How can a small protein grip a surface that mixes greasy side chains with polar and charged groups? That is the problem posed by this site on a bacterial VOC domain-containing protein, where strands and loops present aromatic and aliphatic residues among hydroxyls, acids and bases. All structures here are computer models, and the effects on binding are estimated from them, without experimental testing.

Target sequence: MFENSIMMATLPASDLERARRFWHDVLGLDPVRSDWGGDFYAVGGSGVLVYESQFAGTNKATALSIMTDDLDRDMAALRAKGVAFHDYDLPGLTTTDGVVDMDGERGAWFDDSEGNIIALAQPTRVTMDEARGMLSAAGA

Starting minibinder, 83 residues: SSYEEARRLIMRVLEELMRREGMSEEEKEEFLRENAPAIRRLVEMVARKLEKGRRLSISELLDILLYAEDLVEEFARRKAEAR

Computed backbone of the complex, before any changes:
């Protein structure tokens, strides 16, 4: 099913112009289309549509995950752009300087301008080349 | 075994959260009784995620823990309002 289909994620924003500024200034991305009911971003072979919604900022779950090959580098770049990372102290999950380190991955969480929770995850048991290879084989 | 592993994880988490809230033994029993259906659904969901030896991702674990925290905090809020 879906062999000739393209999937994309959708993220809500209460203010599309504010979200566009965040994507541009913080994430370094501009929309490739803005006439599909929001702003569409093409990122690493995936797609994200940011659209206006009254439900923006109400999701307590991780809304988007960014798999990175260097968590510390990307956190430093985001902090330089004014991003603050969440701190958690939960049974079995405690951040240190915004980082949780678990067997098989390291991660951190921040909010976009619209209250969506975004995870940065660095897998420690696979390389990015291996991860991309899996997506390319499925996409061919 | 995935069910029992999930149940042990969830109960360990809930017991620590209730301890952090300072609940009495009577309040803990009431919490567990009132939230038994939600706890069972959470355990079943986690058990499915652990099937075939799969480990939880950091985002899955965070969601599980935040949901458990919400259950405990909502109960504690209601009890504080009743005092």
């Amino acid at each position: 099913m879906f062999e000739n289909s393209i999937m994309m994620a959708t993220l809500p924003a209460s203010d599309l112009e504010r979200a566009r500024r965040f994507w541009h200034d913080v994430l370094g991305l501009d929309p490739v289309r803005s006439d599909w009911g929001g702003d569409f971003y093409a990122v690493g072979g995936s797609g994200v549509l940011v659209y206006e919604s009254q439900f923006a900022g109400t999701n307590k779950a991780t809304a988007l995950s960014i798999m990175t090959d260097d968590l510390d580098r990307d956190m430093a770049a985001l902090r330089a752009k004014g991003v603050a990372f969440h701190d958690y102290d939960l049974p079995g999950l405690t951040t240190t300087d915004g980082v949780v380190d678990m067997d098989g991955e390291r991660g951190a969480w921040f909010d976009d301008s619209e209250g969506n929770i975004i995870a940065l995850a660095q897998p420690t048991r696979v390389t990015m080349d291996e991860a991309r290879g899996m997506l390319s084989a499925a996409g061919a | 075994s995935s069910y029992e592993e999930a149940r042990r994880l969830i109960m360990r988490v809930l017991e620590e959260l209730m301890r952090r809230e300072g609940m009495s033994e009577e309040e803990k029993e009431e919490f567990l009784r009132e939230n038994a259906p939600a706890i069972r659904r959470l355990v079943e969901m986690v058990a499915r995620k652990l099937e075939k030896g799969r480990r939880l991702s950091i985002s899955e674990l965070l969601d599980i823990l935040l949901y458990a925290e919400d259950l405990v905090e909502e109960f504690a809020r209601r009890k504080a309002e009743a005092r």

Residues belong to the binder unless marked as the target's. Initially, Val13, Glu16, Leu17 and Arg20 of helix 1 gather around target Pro91, while helix 3 lays Ile58, Leu61, Leu62, Leu65 and Leu66 across the strands and loop. This design is the first running best.

What happens with p.Ile58Met and p.Glu69Gln, both in helix 3?

Prediction: Computed binding goes up, and both substitutions are kept. Met58 trades target Met102 for Ala108 and gains a backbone hydrogen bond to target Glu105, perhaps because an unbranched chain settles more easily against the strands. Neutral Gln69 still touches target Leu90, and Ser59 gains a hydrogen bond to target Thr62.

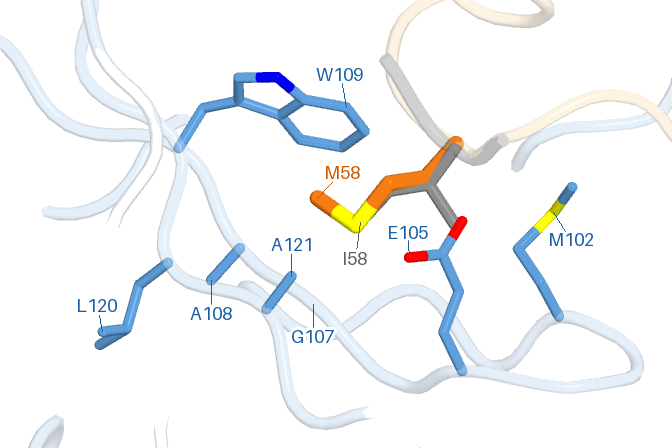
Substitution p.Ile58Met (old side chain gray, new orange) with target Met102, Glu105, Ala108 and Trp109 (blue). Only one of the repeated predictions is pictured each time, with dashes for its possible hydrogen bonds; the text counts only contacts that most of the models share.

What follows from p.Ser1Gly at the N-terminus and p.Leu65Gly in helix 3?

Prediction: Predicted affinity falls sharply below the running best. Position 1 has no lasting contact either way. Leu65 lies against target Leu90 and Leu93, whereas glycine only grazes the former, probably leaving a hydrophobic gap. Leu61 also loses target Leu93.

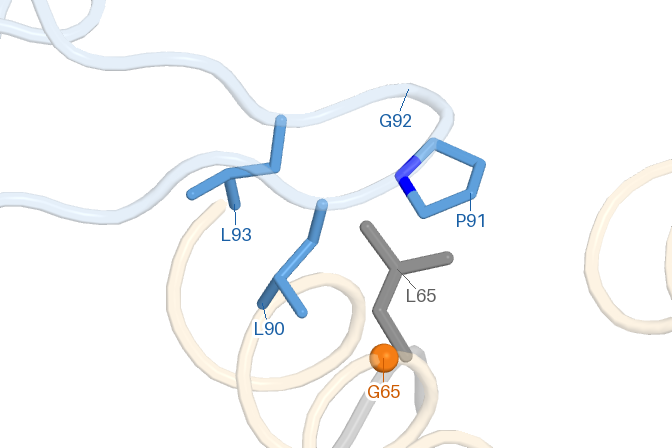
Substitution p.Leu65Gly beside target Leu90 through Leu93.

How do p.Glu16Tyr in helix 1 and p.Ser59Leu in helix 3 fare?

Prediction: This variant is expected to be a weaker binder. Leu59 touches target Thr62 but cannot keep serine's hydrogen bond. Tyr16 bonds to the target Asp89 backbone while Arg20 loses that bond, and Leu17 and Arg20 leave target Pro91. Either substitution could be responsible.

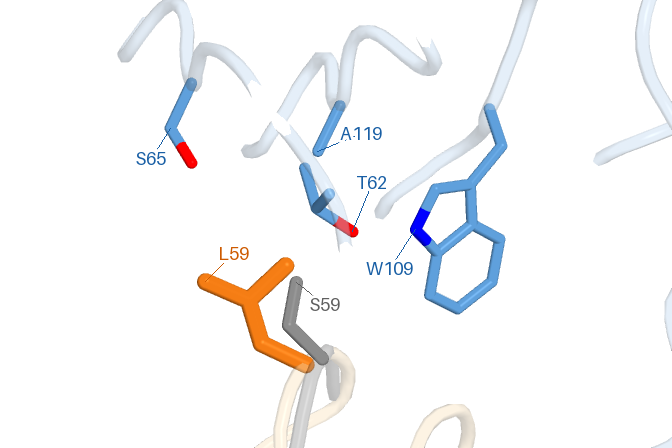
Substitution p.Ser59Leu near target Thr62, Ser65 and Trp109.

What about p.Leu62Met and p.Leu66Val in helix 3?

Prediction: The pair is predicted to be very harmful, and no reliable bound arrangement emerges. In the running best, Leu62 meets target Tyr88, Leu93 and Trp109, and Leu66 meets target Leu90. Leucine's shape may matter, but there are no trustworthy new contacts to confirm it.

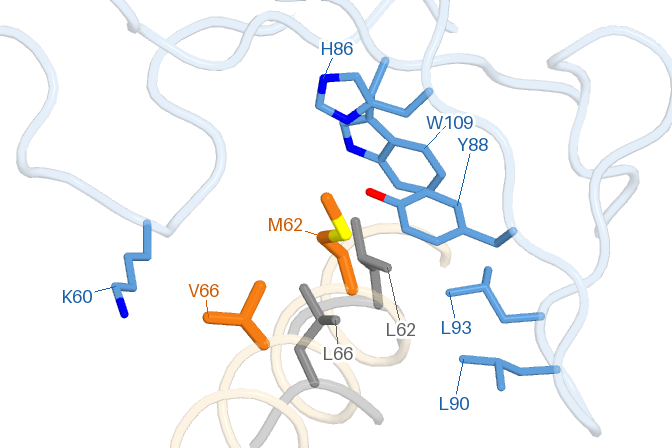
Substitutions p.Leu62Met and p.Leu66Val with target Tyr88, Leu90, Leu93 and Trp109.

What if helix 3 takes p.Glu60Gln and p.Leu65Gly?

Prediction: Computed binding goes down. Neither residue at position 60 holds the target, while Gly65 again gives up target Leu93 and most contact with Leu90. Met58 also loses its backbone hydrogen bond. Two losses sharing this glycine suggest that leucine's bulk is useful.

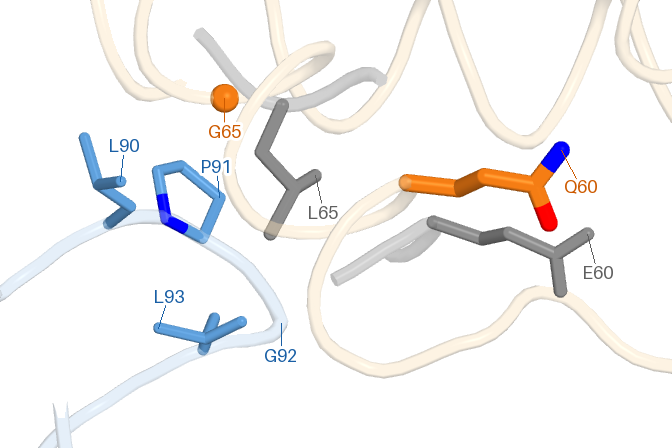
Substitutions p.Leu65Gly and p.Glu60Gln with target Leu90 through Leu93.

What comes of p.Ile39Val in helix 2 and p.Ser59Tyr in helix 3?

Prediction: Together they are predicted to strengthen binding, and both join the running best. Position 39 stays off the interface. Tyr59 replaces serine's hydrogen bond to target Thr62 with packing, and reaches target Ser65 with both packing and a hydrogen bond. A ring tipped with a hydroxyl plausibly suits this polar patch. Leu65 also gains target Pro91 and Gly92.

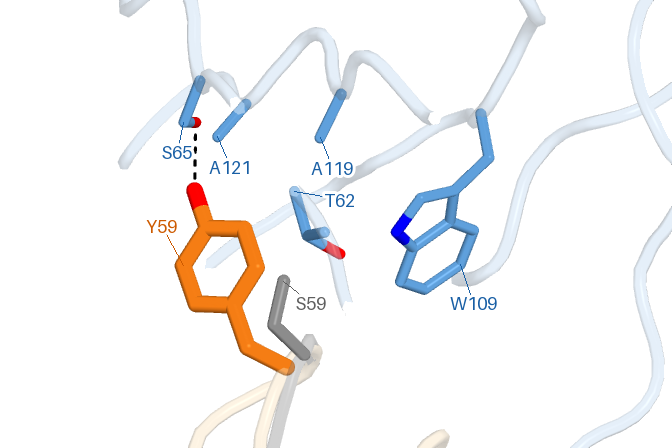
Substitution p.Ser59Tyr near target Thr62, Ser65 and Trp109.

How does helix 1 respond to p.Glu16Asn and p.Arg20Met?

Prediction: This variant is expected to be a much weaker binder. Methionine loses arginine's hydrogen bond to the target Asp89 backbone and its contact with target Pro91. The shorter Asn16 scarcely reaches that proline and Val13 loses it, suggesting a loosened hold on the loop.

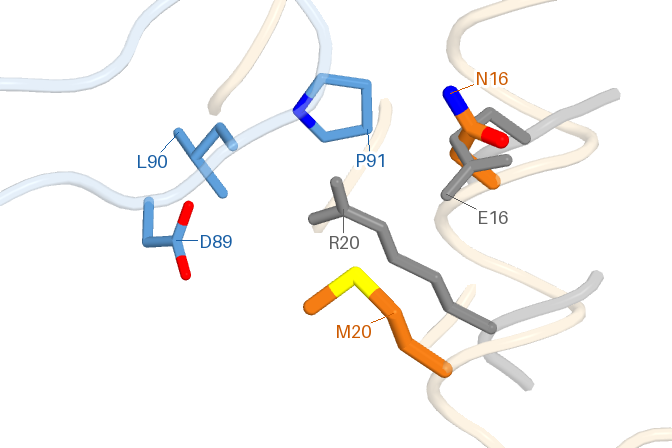
Substitutions p.Arg20Met and p.Glu16Asn beside target Asp89, Leu90 and Pro91.

What do p.Ser57Tyr, in the loop before helix 3, and p.Leu65Trp do?

Prediction: Predicted affinity falls steeply, and the binder's placement becomes uncertain. Ser57 only brushes target Met102 and Glu105, while Leu65 fits against target Leu90 through Leu93. Either large ring might crowd the interface, though that remains conjecture.

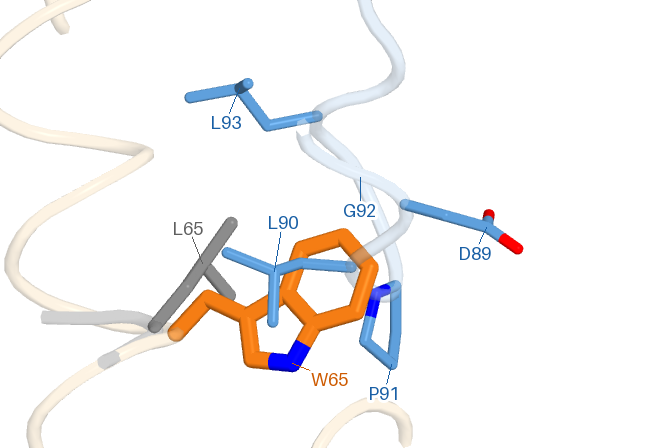
Substitution p.Leu65Trp, overlaid on the earlier design's pose, with target Asp89 through Leu93.

And p.Asp63Asn with p.Tyr67Asp, both in helix 3?

Prediction: Predicted affinity rises, so both are carried forward. Asp63 rests on target Ala61, whereas Asn63 hydrogen-bonds to the target Lys60 backbone. An amide can donate a hydrogen bond where a carboxylate cannot, which may explain the gain. Position 67 makes no stable contact, but its contribution cannot be excluded.

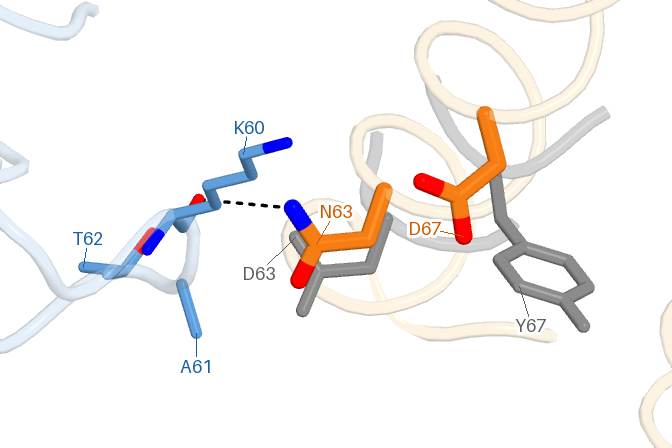
Substitutions p.Asp63Asn and p.Tyr67Asp with target Lys60, Ala61 and Thr62.

What results from p.Met45Lys in helix 2 and p.Met58Ile in helix 3?

Prediction: Computed binding goes down markedly. Ile58 keeps target Met102, Glu105 and Trp109 but loses Gly107 and Ala121, consistent with a need for methionine's reach. Position 45 stays clear of the target, although a new charge there might disturb the binder itself.

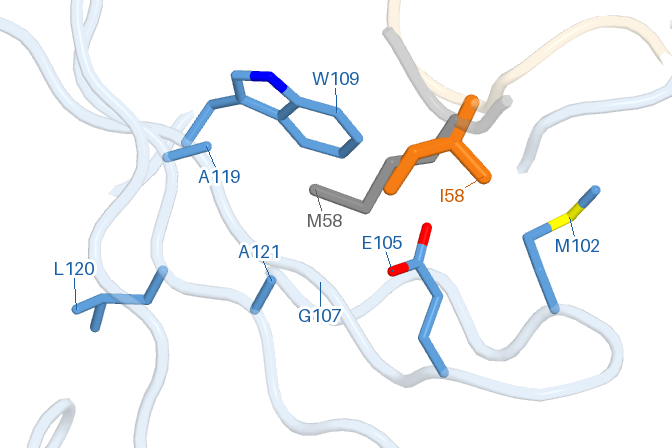
Substitution p.Met58Ile among target Met102, Gly107, Trp109 and Ala121.

What if p.Glu16Asn accompanies p.Arg55Lys, in the loop before helix 3?

Prediction: The combination is predicted to weaken binding. Asn16 still touches target Pro91. Lys55 preserves the salt bridge to target Asp103 and no longer sits close to the positive target Arg125, but lacks arginine's packing against the aspartate. These modest differences leave the cause unclear.

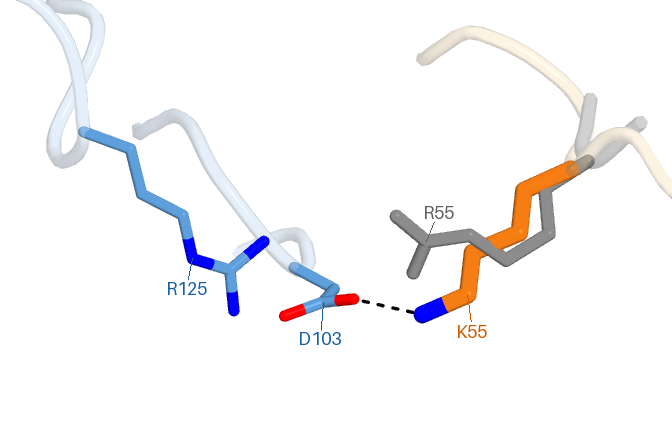
Substitution p.Arg55Lys with target Asp103 and Arg125.

How does p.Arg55Lys fare alongside p.Leu61Gly in helix 3?

Prediction: Predicted affinity falls. Lys55 again retains only the salt bridge. Leu61 covers target Leu93 and Met102, while glycine hardly reaches the former, and Leu65 loses target Gly92. Reduced hydrophobic cover is a plausible cost, though the lysine may contribute.

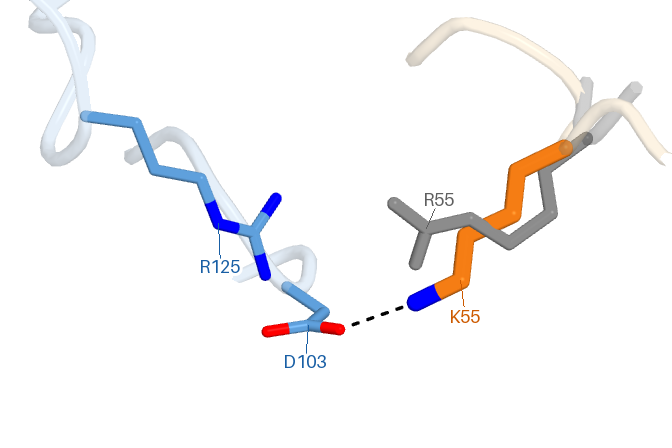
Substitution p.Arg55Lys beside target Asp103 and Arg125.

What happens when helix 3 takes p.Met58Ile and p.Tyr59Asp?

Prediction: A far weaker binder is expected. Ile58 gains target Val100 but again loses Gly107 and Ala121. Asp59 hydrogen-bonds to target Thr62 and Trp109 while giving up target Ser65. The new bonds apparently cannot offset what the longer side chains supply.

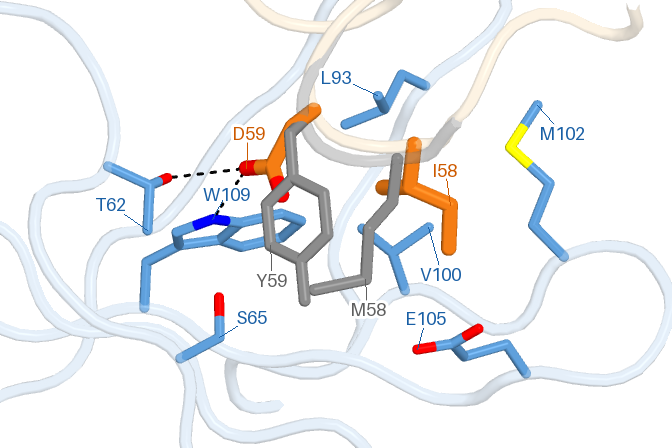
Substitutions p.Met58Ile and p.Tyr59Asp with target Thr62, Ser65, Val100 and Trp109.

What about p.Ala38His in helix 2 with p.Met58Trp?

Prediction: These substitutions are predicted to be harmful. Position 38 does not engage the target. Trp58 adds target Val100 and Arg106 but loses Glu105, and Leu65 shifts from target Gly92 to Pro91. The rigid ring may fit less comfortably than flexible methionine.

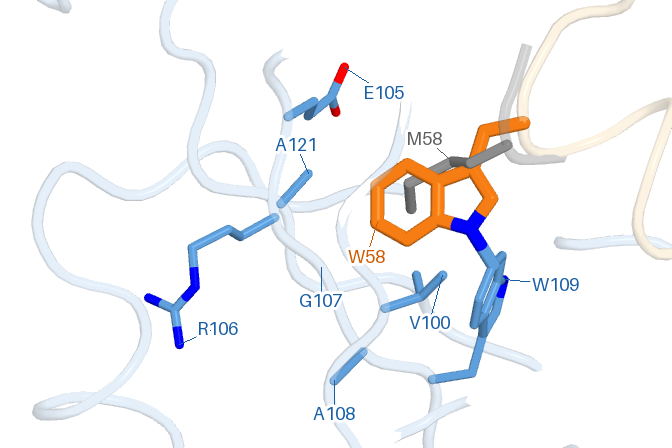
Substitution p.Met58Trp among target Val100, Glu105, Arg106 and Trp109.

Where do p.Met58Pro and p.Tyr59Thr lead?

Prediction: Computed binding goes down a long way. Pro58 loses target Gly107 and Ala121. Thr59 touches target Thr62, but its hydroxyl, presumably on too short a stem, makes no bond to target Ser65. Leu66 also leaves target Tyr88.

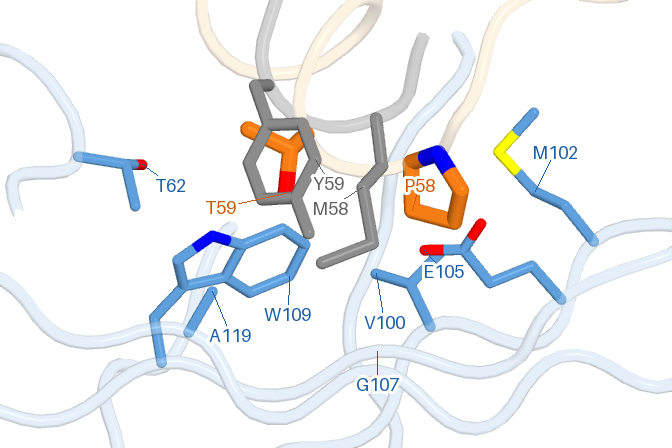
Substitutions p.Met58Pro and p.Tyr59Thr near target Thr62, Met102, Glu105 and Trp109.

What is the effect of p.Tyr59Phe and p.Asn63Ile in helix 3?

Prediction: They are predicted to weaken binding greatly. Phe59 still lies against target Thr62 and Ser65 and adds Ala119, while Ile63 touches target Lys60. However, the hydrogen bonds to target Ser65 and the Lys60 backbone both vanish, suggesting that nonpolar contact alone serves this patch poorly.

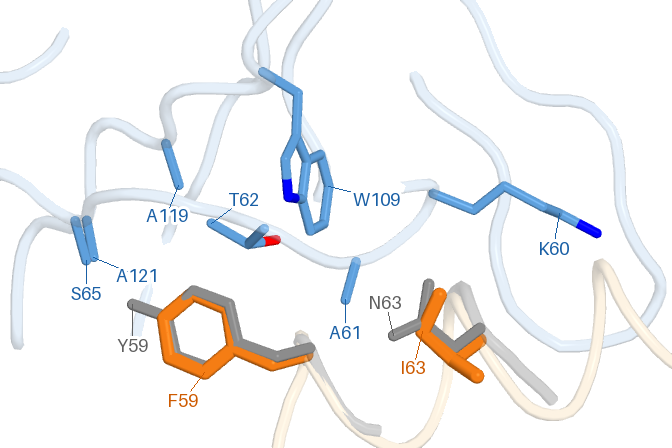
Substitutions p.Tyr59Phe and p.Asn63Ile with target Lys60, Thr62, Ser65 and Ala119.

How do p.Leu66Phe and p.Gln69Gly, further along helix 3, compare with the running best?

Prediction: Predicted affinity falls substantially. Phe66 meets target Lys60 and Ile117 in place of Tyr88 and Leu90, and Gly69 loses glutamine's contact with target Leu90. Helix 1 contacts also rearrange, with Leu17 and Arg20 leaving target Pro91, so the loop probably sits differently against the binder.

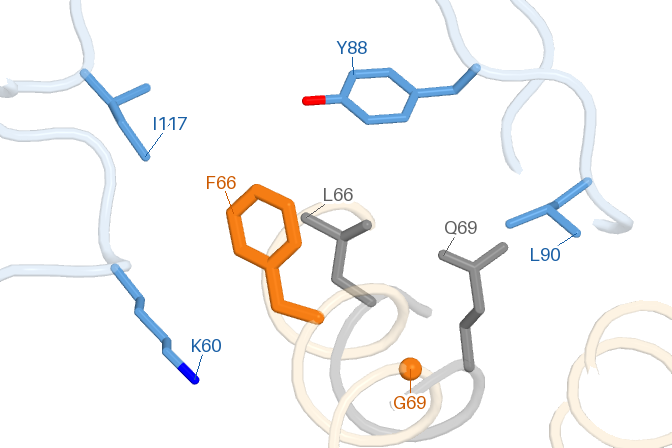
Substitutions p.Leu66Phe and p.Gln69Gly with target Lys60, Tyr88, Leu90 and Ile117.

The best design overall carries p.Ile39Val, p.Ile58Met, p.Ser59Tyr, p.Asp63Asn, p.Tyr67Asp and p.Glu69Gln. Its interface is modelled with confidence, and it is expected to be a much stronger binder than the start.

Final sequence: SSYEEARRLIMRVLEELMRREGMSEEEKEEFLRENAPAVRRLVEMVARKLEKGRRLSMYELLNILLDAQDLVEEFARRKAEAR

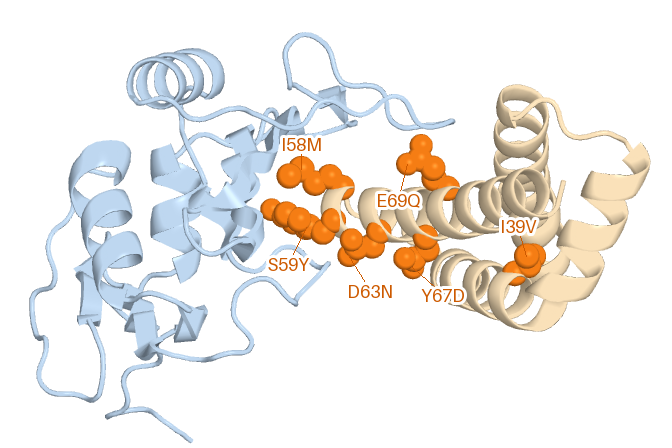
The final complex, target pale blue and binder pale orange, with side chains that differ from the start as orange spheres.

So what does this target want from a binder? Every variant changes two residues, so individual preferences are inferences. The predictions favor leucines at 61, 62, 65 and 66 over the hydrophobic surface around target Tyr88, Leu90, Leu93 and Trp109, with a long, flexible methionine at 58 against the strands. At the polar patch they favor well-placed hydrogen bonds, from Tyr59 to target Ser65 and from Asn63 to the target Lys60 backbone. They also favor keeping Val13, Glu16, Leu17 and Arg20 around target Pro91, with Arg20 and Arg55 pairing with target Asp89 and Asp103. They disfavor glycine or bulky rings in place of the interface leucines, shorter or rigid residues at 58, and stripping the polar groups from 59 and 63.